Client: My target is a bacterial biotin carboxyl carrier protein of acetyl-CoA carboxylase: MSTMNAQLPGVFYRRPTPDHAPFVEVGGKVEPGQTIALIEVMKTYNEVKADRSGTVSRILLDDGDEVEAGQGIVEVDEV

My starting nanobody, numbered sequentially, is: EVQLQESGGGLVQAGGSLRLSCAASGSISSYLVMGWYRQAPGKQREVVAVILNSGTAFYVDSVKGRFTISRDNAKNTVYLQMNSLKPEDTAVYYCNVRKKRSGEGQEWGKGTLVTVSS

Here is the predicted structure of the unmutated complex.
Amino acid sequence: MSTMNAQLPGVFYRRPTPDHAPFVEVGGKVEPGQTIALIEVMKTYNEVKADRSGTVSRILLDDGDEVEAGQGIVEVDEV
Amino acid sequence: EVQLQESGGGLVQAGGSLRLSCAASGSISSYLVMGWYRQAPGKQREVVAVILNSGTAFYVDSVKGRFTISRDNAKNTVYLQMNSLKPEDTAVYYCNVRKKRSGEGQEWGKGTLVTVSS
Repeated sequence: MSTMNAQLPGVFYRRPTPDHAPFVEVGGKVEPGQTIALIEVMKTYNEVKADRSGTVSRILLDDGDEVEAGQGIVEVDEV
Repeated sequence: EVQLQESGGGLVQAGGSLRLSCAASGSISSYLVMGWYRQAPGKQREVVAVILNSGTAFYVDSVKGRFTISRDNAKNTVYLQMNSLKPEDTAVYYCNVRKKRSGEGQEWGKGTLVTVSS
């Protein structure tokens, strides 16, 4: 089990819009390059992309939460 | 404030394709999120596809692999390519643009009817 971290500080979002399903959900598969979150920094949305393959075991933040650089956002059971 | 006009709807047989266009009256480059929504008779409007200013797109599960959203900032136009159409895709399709994902500065088109016959 490992944790993927934010590279930027800002406001965390787990879905592209409030009316869309989350980028990833617990139990879902992730692959490198897949968008797993957005971080809003100075009126711009920055995609956070997975850097490993696996199954999501936990999502550590929710829409609107503040996040710091280096903070964990998604836990993954690696393949 | 832009005005949006959808086109490309119509009647098509199951398995067919349509390409919807959404022309904006002005620049769309300041809109960070764009999307297509649909509303079938008697149902709530639902998200179909969303595209970020980066070009990354997201889809509802029922259309993944069949529909492709794209944007052309130079032409101030958003597209929805719909392949392998099913009767369940029958709905009025609406274009949406937003300054922010939350809905700030949101504008809607008037809709275009897509009817898919079996």

How does it sit?

Consultant: Every structure and binding verdict here is computed, not measured. In CDR3, R101 lies against target Y13, P16, T17 and Y45 and pairs with D63, while R98 pairs with target D19. In CDR2, L52, S54 and T56 meet target E47, and F58 rests on target P16, H20, F23 and T35. CDR1's L32 and V33 touch target Y45.

Client: Any binding benefit from S54N, F58L, R98Y and R101Y?

Consultant: None; they're a predicted liability. No reliable pose emerges. They remove two salt-bridging arginines and an aromatic ring together, so I can't single out a cause.

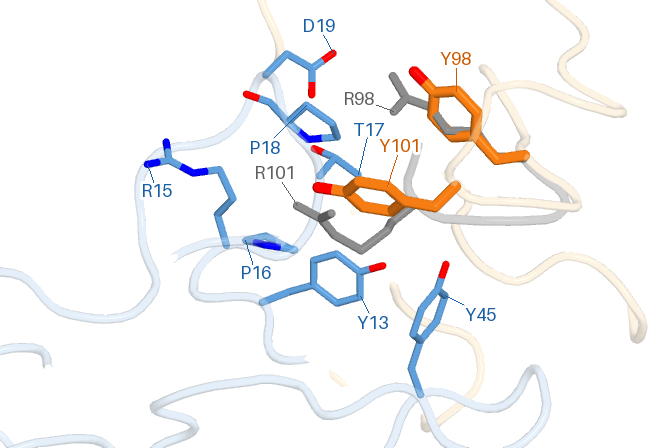
R101Y and R98Y overlaid on the earlier pose near target Y13, D19 and Y45, with old side chains gray, new ones orange and target residues blue. The close-ups each come from a single predicted structure, whose polar contacts are dashed; the description keeps to bonds found in a majority of the models.

Client: Up, down or flat after F58D and R101S?

Consultant: Predicted down, without a dependable pose. Aspartate puts charge on a largely nonpolar patch, and serine is probably too short to replace arginine's contacts.

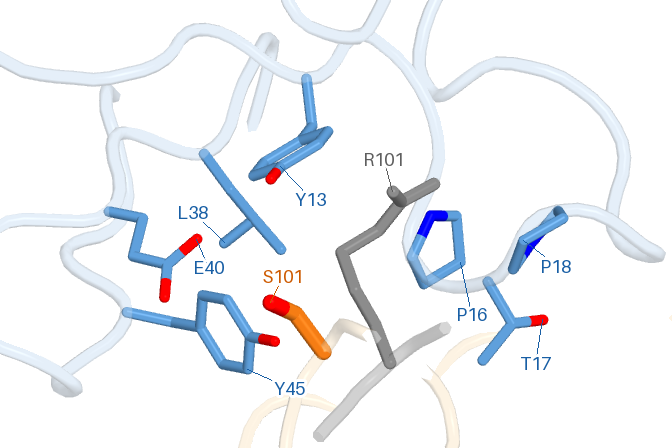
R101S overlaid on the earlier pose near target Y13, T17 and Y45.

Client: Do L52F, S54K, T56I and R101K improve complementarity?

Consultant: No, modelled binding worsens and placement is uncertain. Isoleucine can't keep T56's hydrogen bond to target E47, and lysine keeps arginine's charge but lacks its flat, hydrogen-bonding tip.

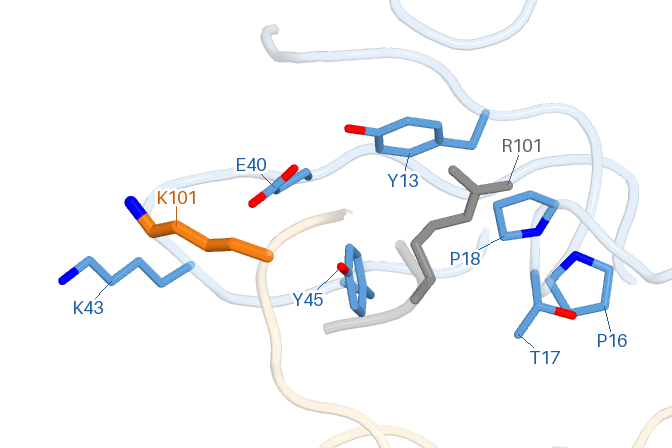
R101K overlaid on the earlier pose near target Y13, P16 and Y45.

Client: Does the V50L, R101N variant hold on more tightly?

Consultant: Seemingly not; its predicted grip loosens, with no trustworthy pose. Leucine may crowd target T17, or asparagine may underfill arginine's site.

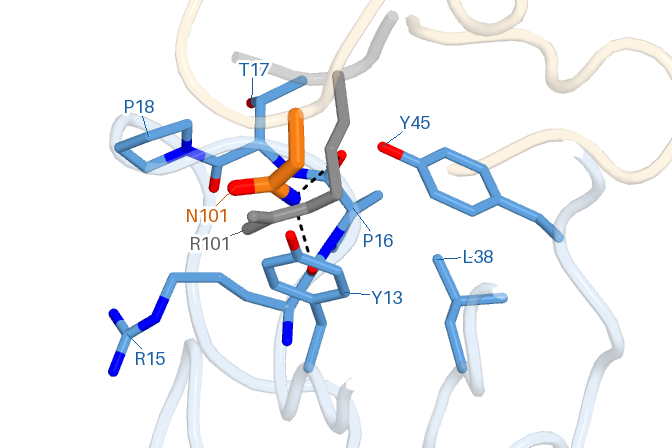
R101N with target Y13, T17 and Y45.

Client: With T56P and S102R, would binding get stronger?

Consultant: No, it's expected to weaken, and the pose is unresolved. Proline removes the hydroxyl bonded to target E47 and may distort CDR2; S102 only grazed target P18. The starting design remains the parent sequence.

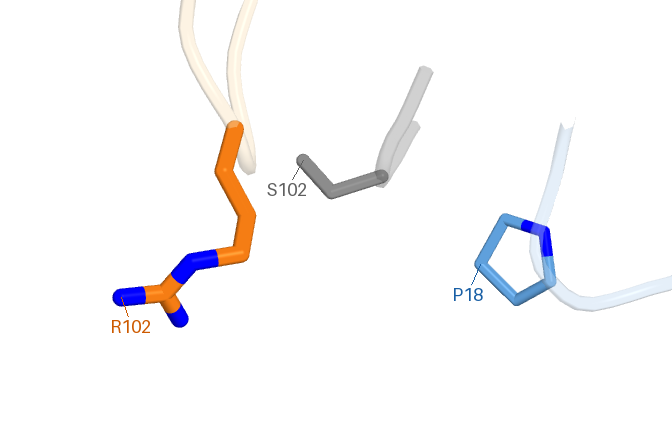
S102R overlaid on the earlier pose beside target P18.

Client: Do L52I and R101W hurt binding?

Consultant: No, they help greatly in the prediction, giving a new parent sequence. W101 spreads across target Y13, R15, T17, P18, Y45 and D63, hydrogen-bonding to R15's backbone. I52 trades target L38 for Y45. Both salt bridges, to target D63 and D19, disappear, which suggests packing can outweigh charge pairing here, though neither swap is isolated.

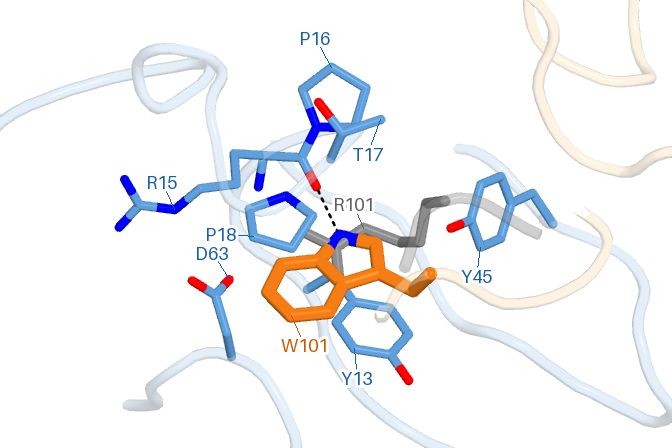
R101W among target Y13, R15, P18, Y45 and D63.

Client: Any benefit from L32W and W101Y?

Consultant: None; they're a large predicted liability. Y101 keeps similar neighbours and hydrogen-bonds to target D63. W32 exchanges target K43 and T44 for L38, while binder V33, I52 and N53 lose target Y45. Perhaps its bulk displaces them.

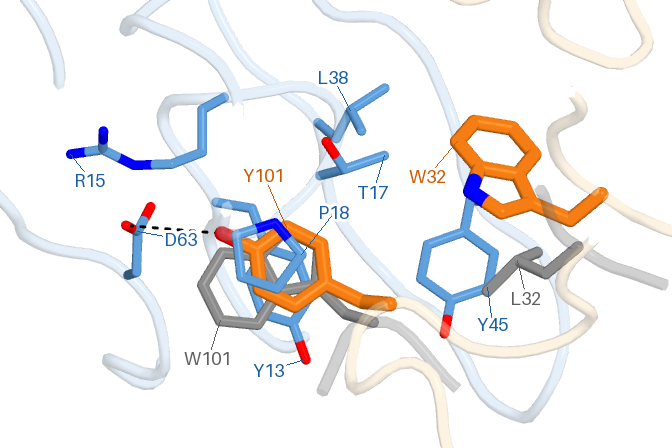
W101Y and L32W with target Y13, L38, Y45 and D63.

Client: Which way does binding go after V50I and R98Y?

Consultant: Sharply down in the model, with no credible pose. V50 touched target P16 and R98 touched target T17; bulkier replacements may not fit against that loop.

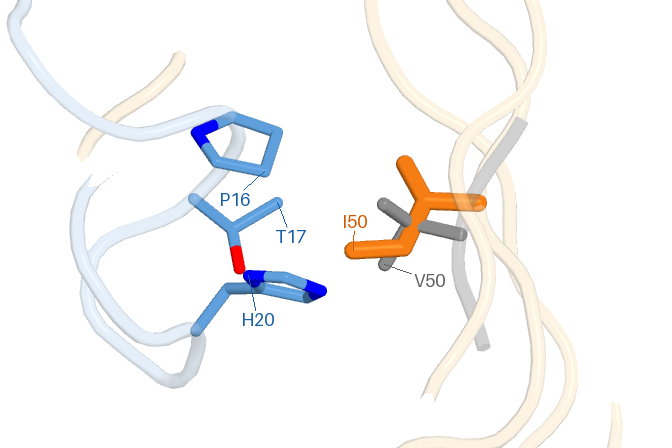
V50I beside target P16, T17 and H20.

Client: Do T56S and W101F improve the fit?

Consultant: Yes, predicted binding improves, and this becomes the parent sequence. S56 keeps the hydrogen bond to target E47, though S54 loses its own. F101 gains target P16 but gives up Y45 and the bond to R15's backbone. A plain ring evidently serves here, but the contacts don't explain the gain.

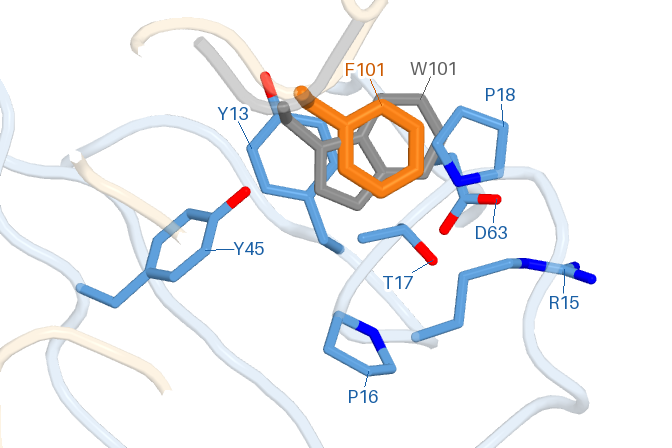
W101F among target Y13, R15, P16 and P18.

Client: Does the L32I, V33A, F58I, F101W variant grip more tightly?

Consultant: Seemingly not; its modelled grip loosens greatly. W101 adds backbone hydrogen bonds, but I32 loses target T44, A33 loses target T17 and Y45, and I58 trades target T35 for H20. Thinner packing may be responsible.

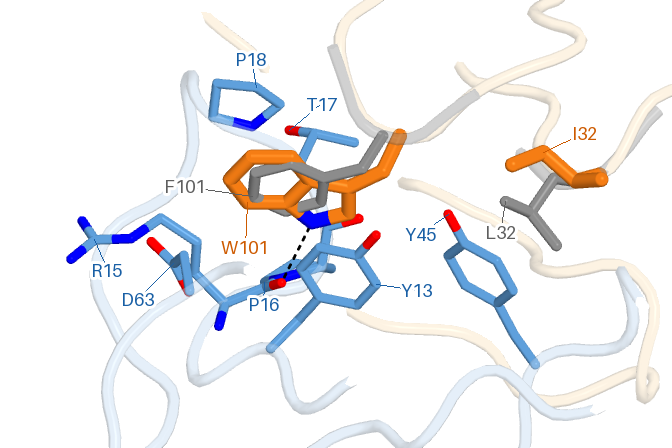
F101W and L32I with target Y13, R15 and Y45.

Client: Would L32F, V33A, I52L and F101W strengthen binding?

Consultant: Yes, it's predicted to get stronger, so all four enter the parent sequence. F32 lies against target L38 and Y45, L52 touches target E47, and S54 regains its bond there. W101 bonds to the backbone of target R15 and Y45; A33 makes no lasting contact. The previous round also had V33A and F101W, so the difference between them lies at binder positions 32, 52 and 58.

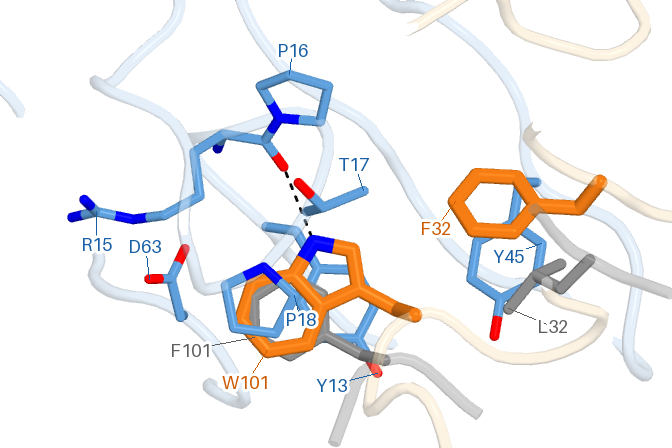
F101W and L32F with target Y13, R15, P18 and Y45.

Client: Do F32V and R98N hurt?

Consultant: Yes, predicted binding suffers badly. V32 keeps target Y45 but loses L38, and N98 loses both target T17 and the D19 salt bridge. Both side chains probably fall short.

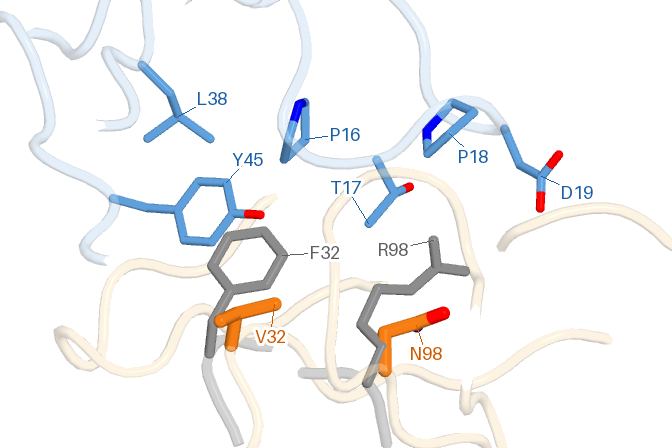
F32V and R98N with target T17, D19, L38 and Y45.

Client: Is there any benefit from L52Y and R98K?

Consultant: None; the model finds them a major liability. Y52 leaves target E47 for L38, Y45 and P16's backbone, and K98 leaves target T17 and D19 for P18. New backbone bonds form, but S54 loses target E47 and F58 loses target T35. The larger ring seems to shift the binder.

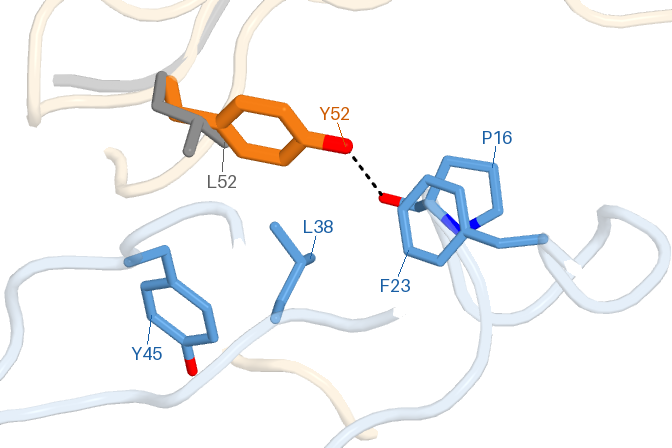
L52Y near target P16, L38 and Y45, with the old binder overlaid on the new pose.

Client: Up, down or flat after S56D and R98K?

Consultant: Predicted flat, so the parent sequence stays. D56 pairs with target K49 but sits near the like-charged E47, effects that may cancel. F32 loses target L38, apparently at little cost. K98 keeps arginine's contacts, which points to L52Y as the likelier problem in the previous round.

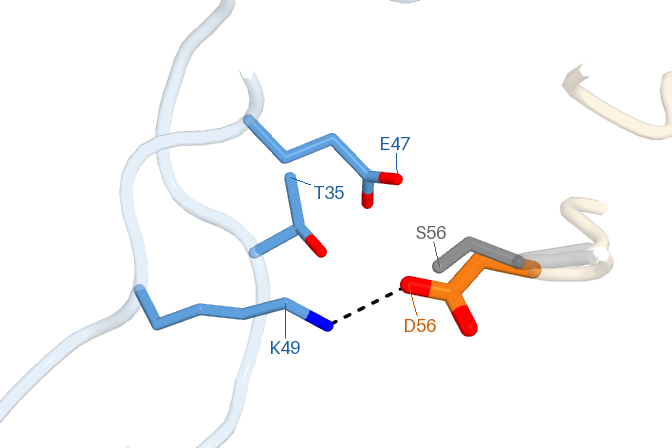
S56D with target T35, E47 and K49.

Client: Do F32W, S56I, F58Y and S102D improve complementarity?

Consultant: No, computed binding worsens greatly. W32 loses target L38, I56 can't hydrogen-bond to target E47, and Y58 bonds there but loses target T35. D102 still only brushes target P18. Tryptophan at 32 again accompanies a loss, though never as the only swap.

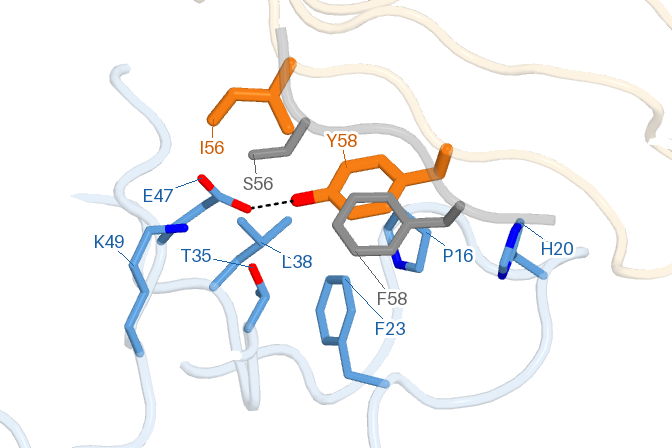
F58Y and S56I with target P16, F23, T35 and E47.

Client: Does the L52T, S102R variant hold more tightly?

Consultant: Seemingly not; its predicted grip is much looser. T52 adds a hydrogen bond to target E47, R102 merely skims target D63, and F32 loses target L38. These small changes don't account for so large a drop.

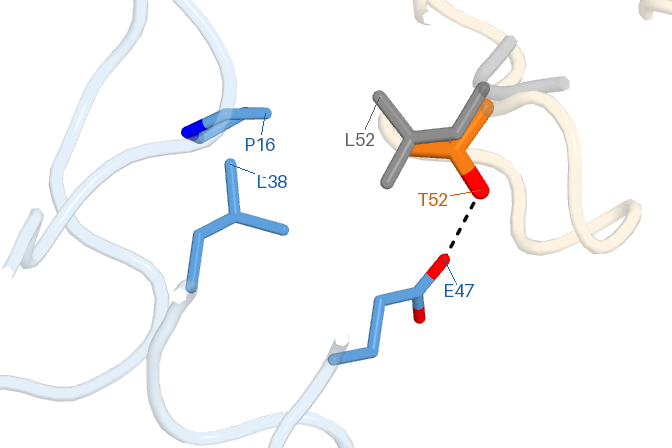
L52T with target P16, L38 and E47.

Client: Which design is best overall?

Consultant: The one from round eleven, which differs from the start by L32F, V33A, T56S and R101W. It has a confident modelled interface and far better predicted binding: EVQLQESGGGLVQAGGSLRLSCAASGSISSYFAMGWYRQAPGKQREVVAVILNSGSAFYVDSVKGRFTISRDNAKNTVYLQMNSLKPEDTAVYYCNVRKKWSGEGQEWGKGTLVTVSS

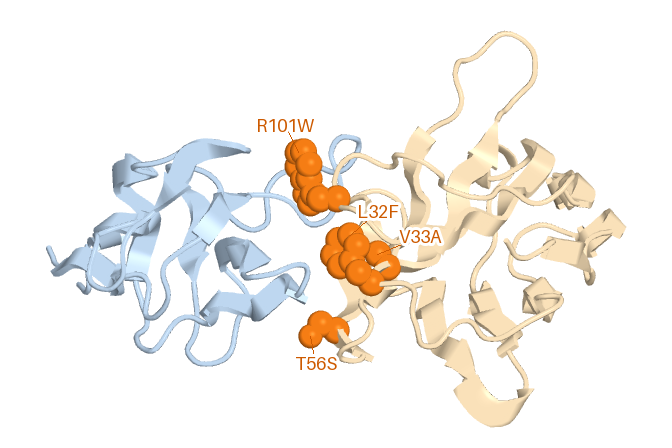
The final complex, with the target pale blue, the binder pale orange and changed side chains as orange spheres.

Client: What does this target want from a binder?

Consultant: The predictions favor tryptophan or phenylalanine at binder position 101, against target Y13, R15, T17 and P18. They favor phenylalanine at 32 beside target Y45, and at 58 over target P16 and F23. Around target E47, they prefer leucine or isoleucine at 52 and small hydroxyl side chains at 54 and 56, although aspartate at 56 appears tolerated. Position 98 suits a long, positive side chain facing target D19.

They argue against enlarging V50, replacing F58, tryptophan or small branched residues at 32, tyrosine or threonine at 52, isoleucine or proline at 56, and tyrosine or small polar residues at 101. Every swap came in combination, so these preferences are inferences.